# Designing a minibinder against a Turicibacter DUF2089 protein

The target was a DUF2089 domain-containing protein from Turicibacter, possibly a single domain of it.

Target sequence: MKQYEVLGHCPICYKRLLVTQLTCQGCKTQINGQYTLNEFCYLDKELLNFAIVFIKNRGNIKEVERELGISYPTVRRMLDQTIQGLGFTTGQETIDKQDSLSQLERGDITVEEATECLKR

Starting binder: GLSEKEKIRRKILRILKQNLENLKQLAEAIKNNGATVIIPEEGLKAYIEMLKLYKKYGLYDEYKKLLKEGKIPKFFTEEELEEVEKIVQ

Folding the sequences together gives this model.
Amino acid sequence: MKQYEVLGHCPICYKRLLVTQLTCQGCKTQINGQYTLNEFCYLDKELLNFAIVFIKNRGNIKEVERELGISYPTVRRMLDQTIQGLGFTTGQETIDKQDSLSQLERGDITVEEATECLKR
Amino acid sequence: GLSEKEKIRRKILRILKQNLENLKQLAEAIKNNGATVIIPEEGLKAYIEMLKLYKKYGLYDEYKKLLKEGKIPKFFTEEELEEVEKIVQ
Repeated sequence: MKQYEVLGHCPICYKRLLVTQLTCQGCKTQINGQYTLNEFCYLDKELLNFAIVFIKNRGNIKEVERELGISYPTVRRMLDQTIQGLGFTTGQETIDKQDSLSQLERGDITVEEATECLKR
Repeated sequence: GLSEKEKIRRKILRILKQNLENLKQLAEAIKNNGATVIIPEEGLKAYIEMLKLYKKYGLYDEYKKLLKEGKIPKFFTEEELEEVEKIVQ
């Protein structure tokens, strides 16, 4: 049976998913409950891969540029996006826009709800 | 630099693309791993709102192509899809 990486966000409404059952691959014990995923599991796959490469290269920007084939400004931007995706602020966004984007990235609100907050 | 409005647009687009990948993985899990999905009425409403955003951000044609290819889960009958199309347009 093929196994898949866990989805962090609901493909229907983009709210964060909970884990309700774990099964040991060895003894087949089932643990039922309500569990969150690690914060890294809620990152977009692109940002998670970026975070892994950044840590692997011990934060050396030139090495990250080389491995991912991206520019220095792009490395900085993706780092900020990763930090924001983990729930931290990275600079001088407006309070209203920062709140909506942070909530969206974490799955606290839907994309539709975030879009409503960003309309003028 | 990019404007704040453009940064927000790019972030929303990235999220919609990730959502589309999640739908593709779910379709595979249903097919290959016996995964099941139970969507309440409020979930279907949220899904239609997501499809409106796909249209707004230029992803709806790709969504429909993938649905036709069987790479996205079918949550609507053909009759329901006709009504959804009217709403999304």

All structures and binding outcomes here were predicted by computer, and none was measured.

## The first helix and its neighbours

The first variant, E4D + I8V + L26R + N33Q, was expected to hurt binding relative to the starting design, which remained the incumbent. The binder's Ile8 had rested against target Leu118 and its Asn33 against target Met1, while its Glu4 and Leu26 only grazed the target. Valine offers a leucine less nonpolar surface, but the model could not place this variant reliably, so the cause stayed open.

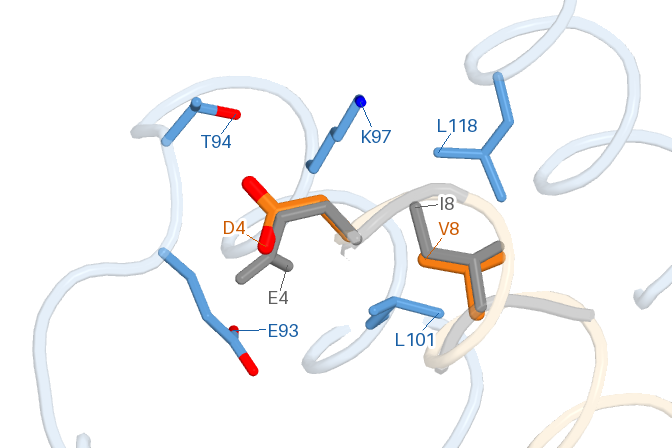
I8V and E4D, overlaid on the earlier design's pose near target Lys97, Leu101 and Leu118, with old side chains gray, new ones orange and target residues blue. Dashes in these pictures mark polar contacts in a single prediction; some don't hold up in repeat predictions, and the text doesn't count them.

I8T + Q18E + N19L + L53R was also less likely to bind, by the model. In the incumbent's first helix, Gln18 and Asn19 hydrogen-bonded to the target backbone at Lys45 and Pro11, respectively. Leucine cannot make such a side-chain bond, and glutamate would bring negative charge toward target Asp44. Both were plausible costs, though no dependable pose emerged to test them.

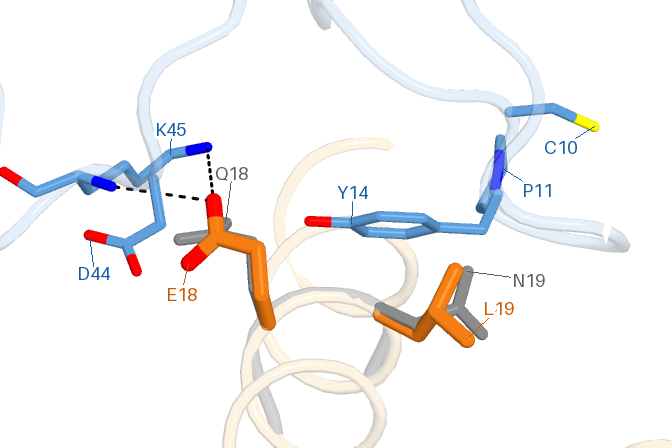
N19L and Q18E beside target Pro11, Tyr14, Asp44 and Lys45.

A46D + Y47T + K56Q, all in the second helix, left predicted binding about level, and the incumbent stayed. The binder's Asp46 kept alanine's contact with target Cys13 but sat near the like charge of target Glu112. Its Thr47 hardly reached target Ile12, which tyrosine had pressed against. Contacts gained by the first helix, including a salt bridge from Lys11 to target Asp44, may have compensated.

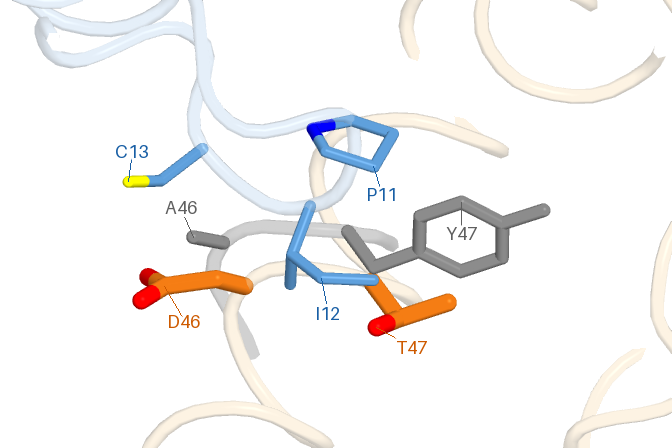
A46D and Y47T next to target Pro11, Ile12 and Cys13.

I8L + I15W + Q25R + K56Q was expected to hurt badly. The binder's Ile15 had nestled against target Tyr14 and Leu104, where tryptophan might not fit. Its Gln25 had lain on target Tyr4 and hydrogen-bonded to the backbone of target Glu5. With the variant's placement uncertain, neither position could be singled out.

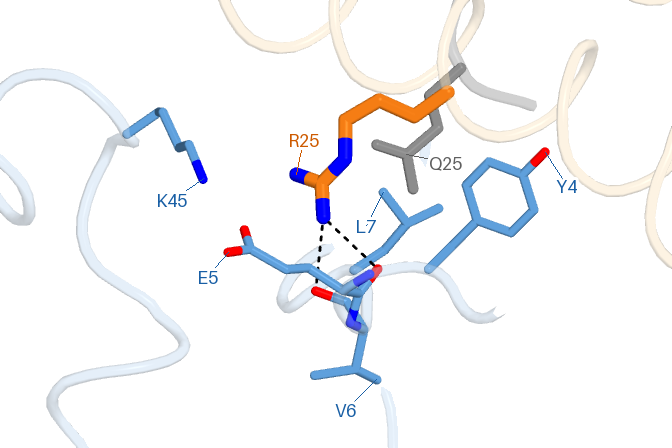
Q25R among target Tyr4, Glu5, Leu7 and Lys45.

## Around the target's N-terminal loops

The model rated I8V + N19V + G43V less likely to bind and found no convincing complex. Valine at binder position 19, like leucine earlier, lacked the amide that bonded to the backbone of target Pro11. The binder's Gly43 had just brushed target Ile12, so added bulk there was another suspect.

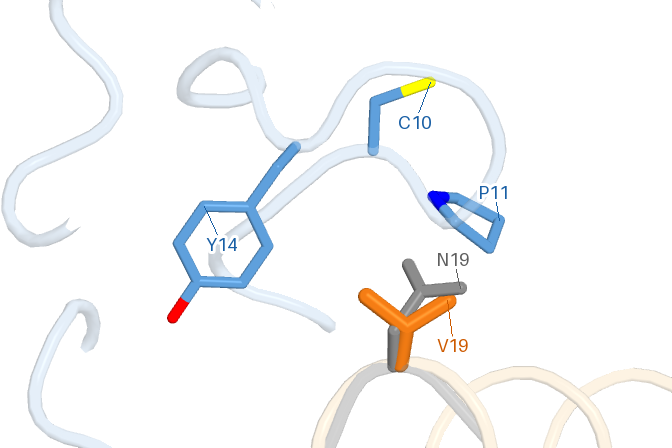
N19V beside target Cys10, Pro11 and Tyr14.

Q25D + L26W + E49H was expected to hurt as well. Histidine would relieve the like-charge pairing of binder Glu49 with target Glu112. However, aspartate at binder position 25 could not ordinarily donate glutamine's hydrogen bond to target Glu5, and Trp26 added bulk near target Pro11. These remained chemical inferences, since the pose was unresolved.

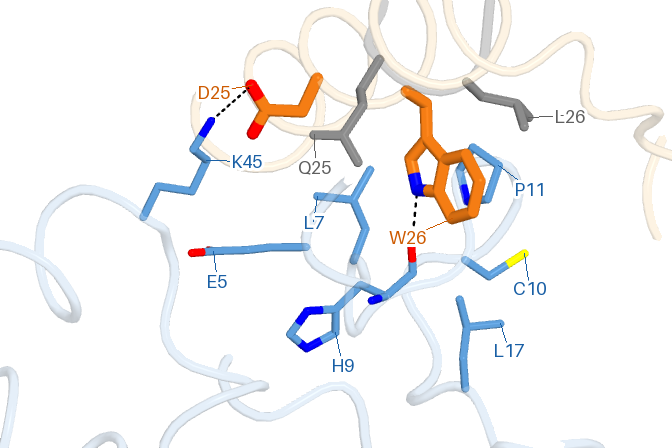
Q25D and L26W near target Glu5, Leu7, His9 and Pro11.

Q18L + E28Q + I39K + K56M made little difference to predicted binding and was not kept. The binder's Leu18 still touched target Asp44 but gave up the bond to the Lys45 backbone. Its Gln28 drew back from target Tyr4, and its Lys39 lost isoleucine's contact with target Ile12. The pose shifted, and gains such as a hydrogen bond from binder Lys11 to target Ser102 perhaps balanced the losses.

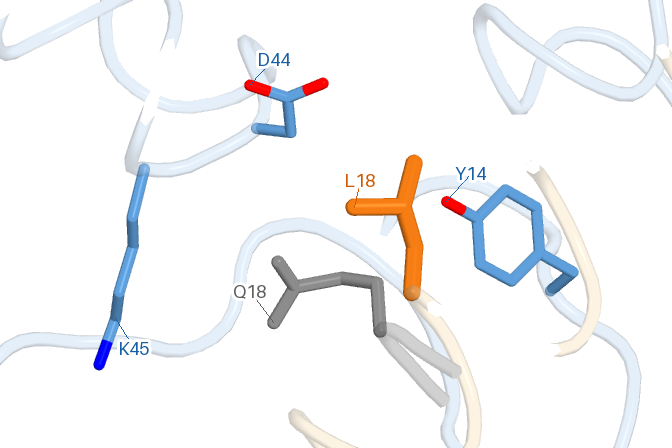
Q18L beside target Tyr14, Asp44 and Lys45.

## Facing the target's C-terminal helices

I15M + I39M + A46F was about as likely to bind as the incumbent, by the model, and did not displace it. The binder's flexible Met15 kept target Tyr14 and Leu104 and also reached Val111. Its Met39 held on to target Ile12, and its Phe46 added target Thr110 to Cys13. Against this, binder Asn19 lost its backbone bond and binder Met50 left target Cys13, so the extra packing appeared to be a trade.

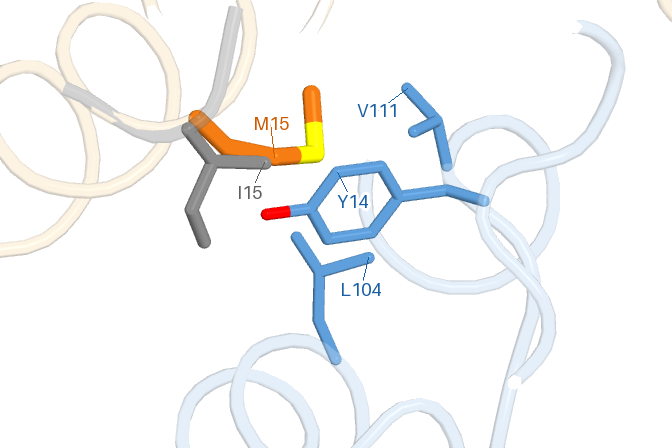
I15M against target Tyr14, Leu104 and Val111.

K11E + L23G + F75V was expected to hurt severely. The binder's Lys11 had formed a salt bridge with target Glu105, which glutamate would turn into repulsion. The other replacements stripped nonpolar bulk from binder Leu23 and Phe75, which had covered target Pro11 and Ile12. Any of these could have mattered, and no trustworthy pose distinguished them.

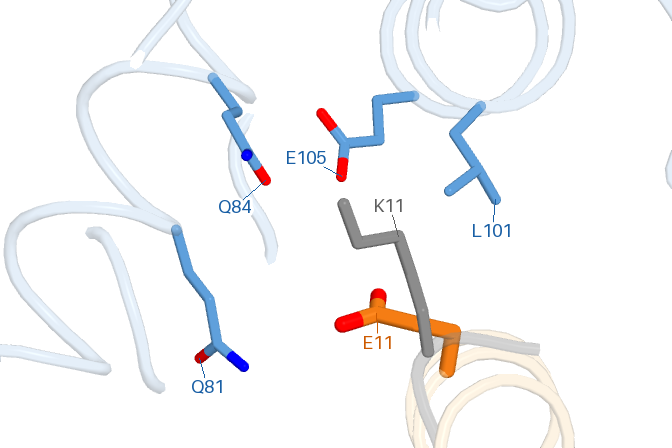
K11E, overlaid on the earlier design's pose, near target Leu101 and Glu105.

With I15F + Q18E + F75W, binding became less likely, by the model. Larger, rigid rings replaced the binder side chains that fitted against target Tyr14, Leu104 and Ile12, and an acid again stood in for binder Gln18, a neighbour of target Asp44. Crowding and repulsion were reasonable guesses, but the model settled on no clear arrangement.

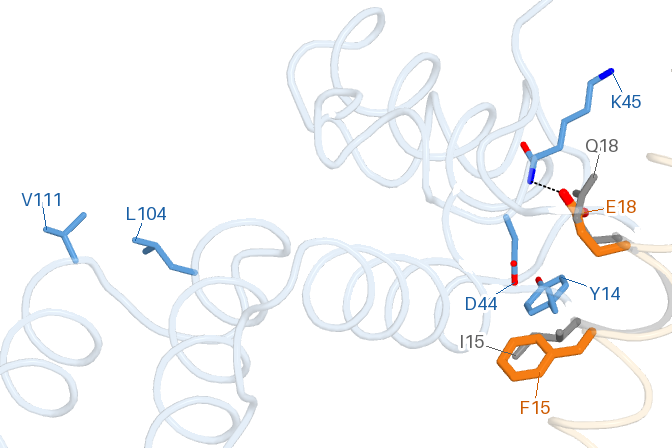
Q18E and I15F near target Tyr14, Asp44, Lys45 and Leu104.

## Charged positions along the first helix

R14W + E28D + K56A was expected to hurt. The binder's Trp14 lay against target Asp44 without arginine's salt bridge, and its Gln18 lost its hold on target Asp44 and Lys45. Where binder Glu28 had merely leaned on target Tyr4, the shorter Asp28 added hydrogen bonds to that residue and a salt bridge to target Lys2. The losses around Asp44 may have outweighed this, although binder Lys11 picked up a salt bridge there.

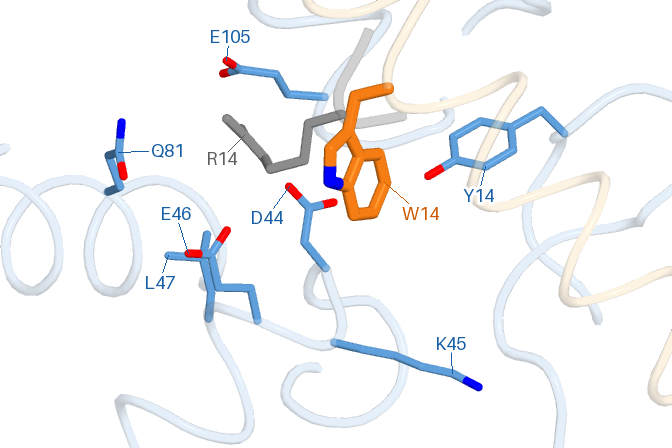
R14W amid target Asp44, Lys45, Glu46 and Leu47.

K11R + E28D + L67Q was expected to help greatly and became the incumbent. The binder's Arg11 retained the salt bridge to target Glu105, lay along target Leu101 and hydrogen-bonded to target Ser102. Arginine's broad guanidinium group can serve several partners at once. Binder Asp28 again engaged target Lys2 and Tyr4, while Gln67, in the binder's third helix, made no lasting contact. Arg11 and Asp28 were the likely contributors, though neither was tested alone.

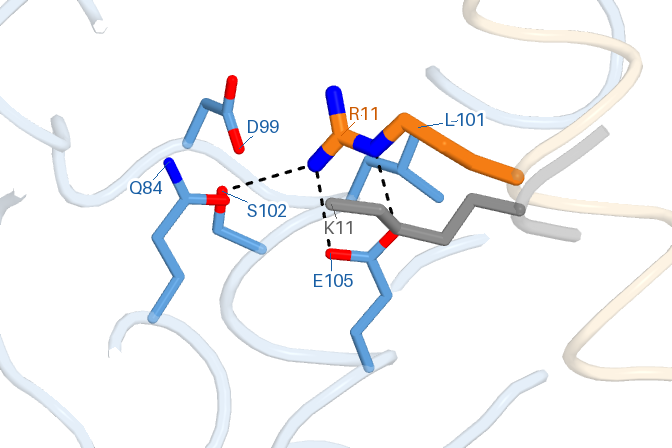
K11R beside target Leu101, Ser102 and Glu105.

K7E + R10E + I12V + A29Q raised the likelihood of binding further, by the model, and was carried forward. The contacts did not readily explain why. Binder positions 7 and 10 had no steady partner before or after, Val12 loosened isoleucine's contact with target Leu101 and Leu118, and Gln29 touched target Tyr4 as alanine had. Binder Asn32 did recover a hydrogen bond to that tyrosine, lost in the previous step.

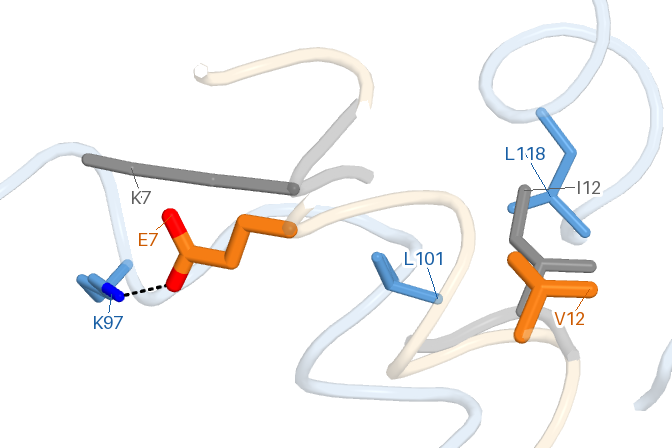
I12V and K7E near target Lys97, Leu101 and Leu118.

## The middle of the interface

I8L + I15L + A46L was expected to hurt substantially, despite its conservative chemistry. The binder's Leu8 reached target Leu118 as well as Leu101, and its Leu46 kept target Cys13. Leu15 retained target Tyr14 and Leu104 but not Glu105, and binder Arg11 lost its bond to target Ser102. Leucine branches farther from the backbone than isoleucine and may have fitted differently, but these modest changes hardly accounted for so large a drop.

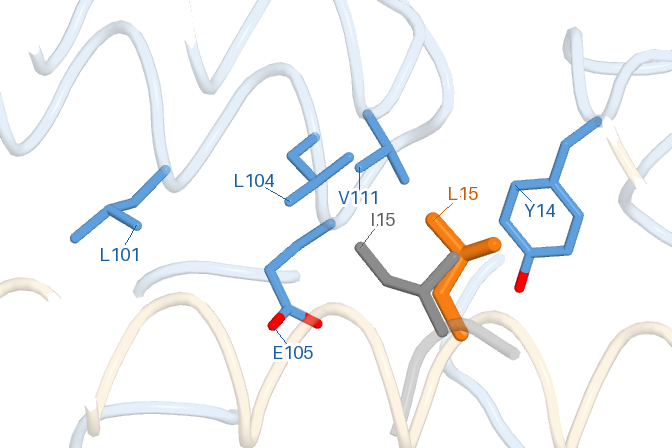
I15L among target Tyr14, Leu104, Glu105 and Val111.

E7A + Q18Y + N22E was less likely to bind, by the model. The binder's Tyr18 spread onto target His9 and Leu43, exchanging the backbone bond at Lys45 for one at Leu43. Its Glu22 kept asparagine's contacts with target Leu7, His9 and Pro11, and Ala7 stayed clear of the target. Burying a charge or accommodating the ring might have been costly; a wider contact surface did not ensure a better prediction.

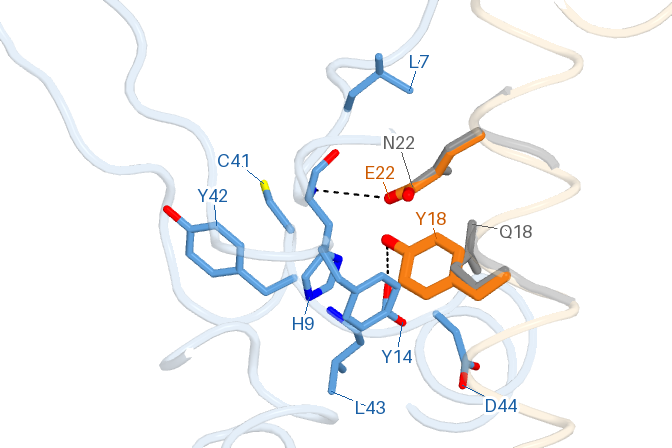
Q18Y and N22E near target Leu7, His9, Tyr14, Leu43 and Asp44.

The model expected I15V + L23D + D28E + E49I to hurt. The binder's Val15 and Ile49 preserved their predecessors' contacts, but its charged Asp23 scarcely met the nonpolar ring of target Pro11. Returning to glutamate at binder position 28 forfeited the salt bridge to target Lys2 and part of the hydrogen bonding to Tyr4, suggesting that the acid's length mattered.

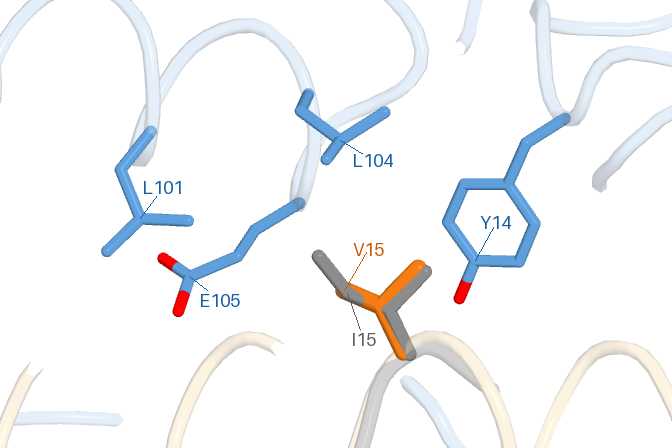
I15V against target Tyr14, Leu104 and Glu105.

I15L + D28V + E49R was far less likely to bind, by the model. Valine removed the binder carboxylate that had engaged target Lys2 and Tyr4, and leucine again altered the shape facing target Tyr14 and Leu104. Binder Arg49 might in principle have paired with target Glu112, but there was no reliable pose in which to check.

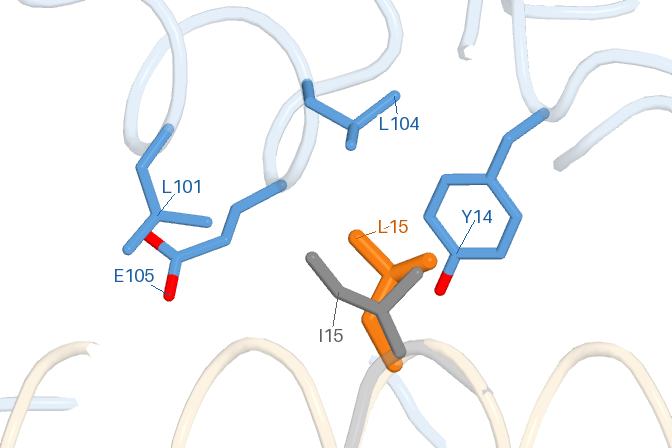
I15L, overlaid on the earlier design's pose, near target Tyr14, Leu104 and Glu105.

Q18N + G58K + K74A was expected to help and took over as the incumbent. The binder's shorter Asn18 kept the bond to the backbone of target Lys45 and added hydrogen bonds to target Tyr14 and Asp44. The two loop replacements made no persistent target contact. Elsewhere, binder Leu2 met target Arg77, while binder Glu10 formed a salt bridge with that arginine and bonded to target Gln81. Asn18 offered the most direct explanation, although indirect effects of the loops remained possible.

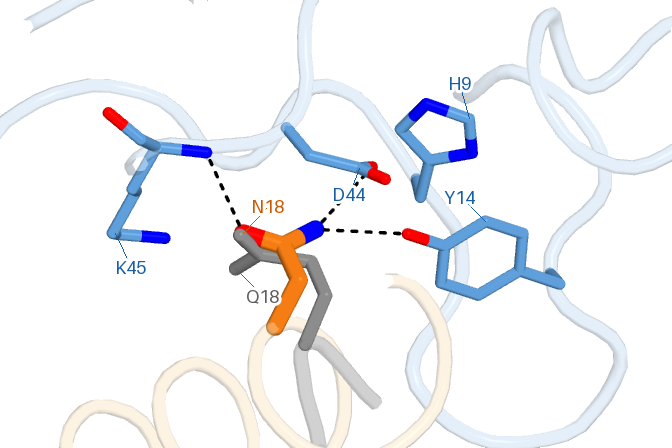
Q18N among target Tyr14, Asp44 and Lys45.

I15L + N22G + Q25I was expected to hurt. This time the binder's Leu15 kept all of isoleucine's partners. Its Gly22 lost asparagine's hydrogen bond to target Lys45 and most contact with Leu7, and glycine also tends to destabilize helices. Its Ile25 still covered target Tyr4 and Leu7 but could not bond to the Glu5 backbone. The missing polar contacts plausibly contributed.

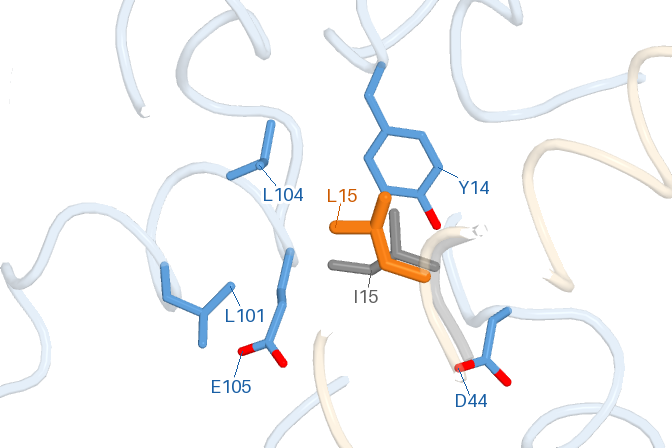
I15L near target Tyr14, Leu104 and Glu105.

## The resulting design

The best design combined K7E + R10E + K11R + I12V + Q18N + E28D + A29Q + G58K + L67Q + K74A. By the model, it was far more likely to bind than the starting design, and its interface was predicted with confidence.

Final binder: GLSEKEEIRERVLRILKNNLENLKQLADQIKNNGATVIIPEEGLKAYIEMLKLYKKYKLYDEYKKLQKEGKIPAFFTEEELEEVEKIVQ

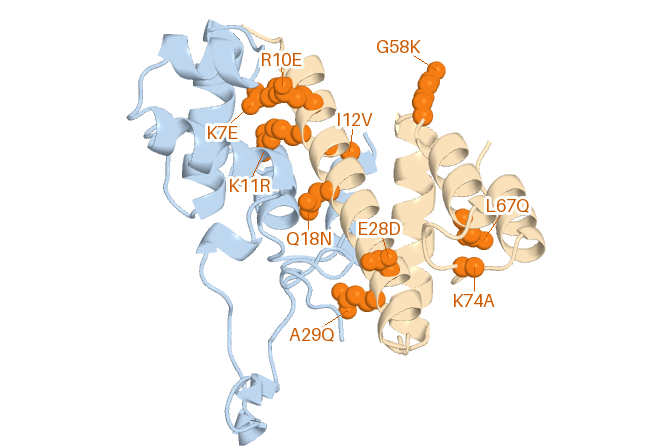
The whole final complex, with the target pale blue, the binder pale orange and side chains that differ from the start shown as orange spheres.

## What this target wants

Because replacements always came in groups, each preference was an inference. The predictions favored a long first helix with well-matched polar side chains. At one end, binder Glu10 paired with target Arg77, Arg11 with target Glu105 and Ser102, and Arg14 with target Glu46. In the middle, they favored amides at binder positions 18, 19, 22 and 25, bonding to target Tyr14, Asp44 and Lys45 and to the backbone at Pro11 and Glu5. At the far end, they favored a short acid, Asp28, against target Lys2 and Tyr4.

The favored nonpolar contacts placed binder Ile15 on target Tyr14 and Leu104, and binder Leu23 on target Pro11. Binder Ile39, Tyr47 and Phe75 gathered around target Ile12, while Met50 and Leu53 met target Val111. Some of these tolerated change: variants carrying Met15, Lys39 or Thr47 came out about level.

The predictions argued against aromatic rings or leucine at binder position 15, acids at 11 or 18, nonpolar residues at 19, and glycine or aspartate at 23. Overall, they favored side chains whose length and charge suited specific target partners over those that simply added bulk.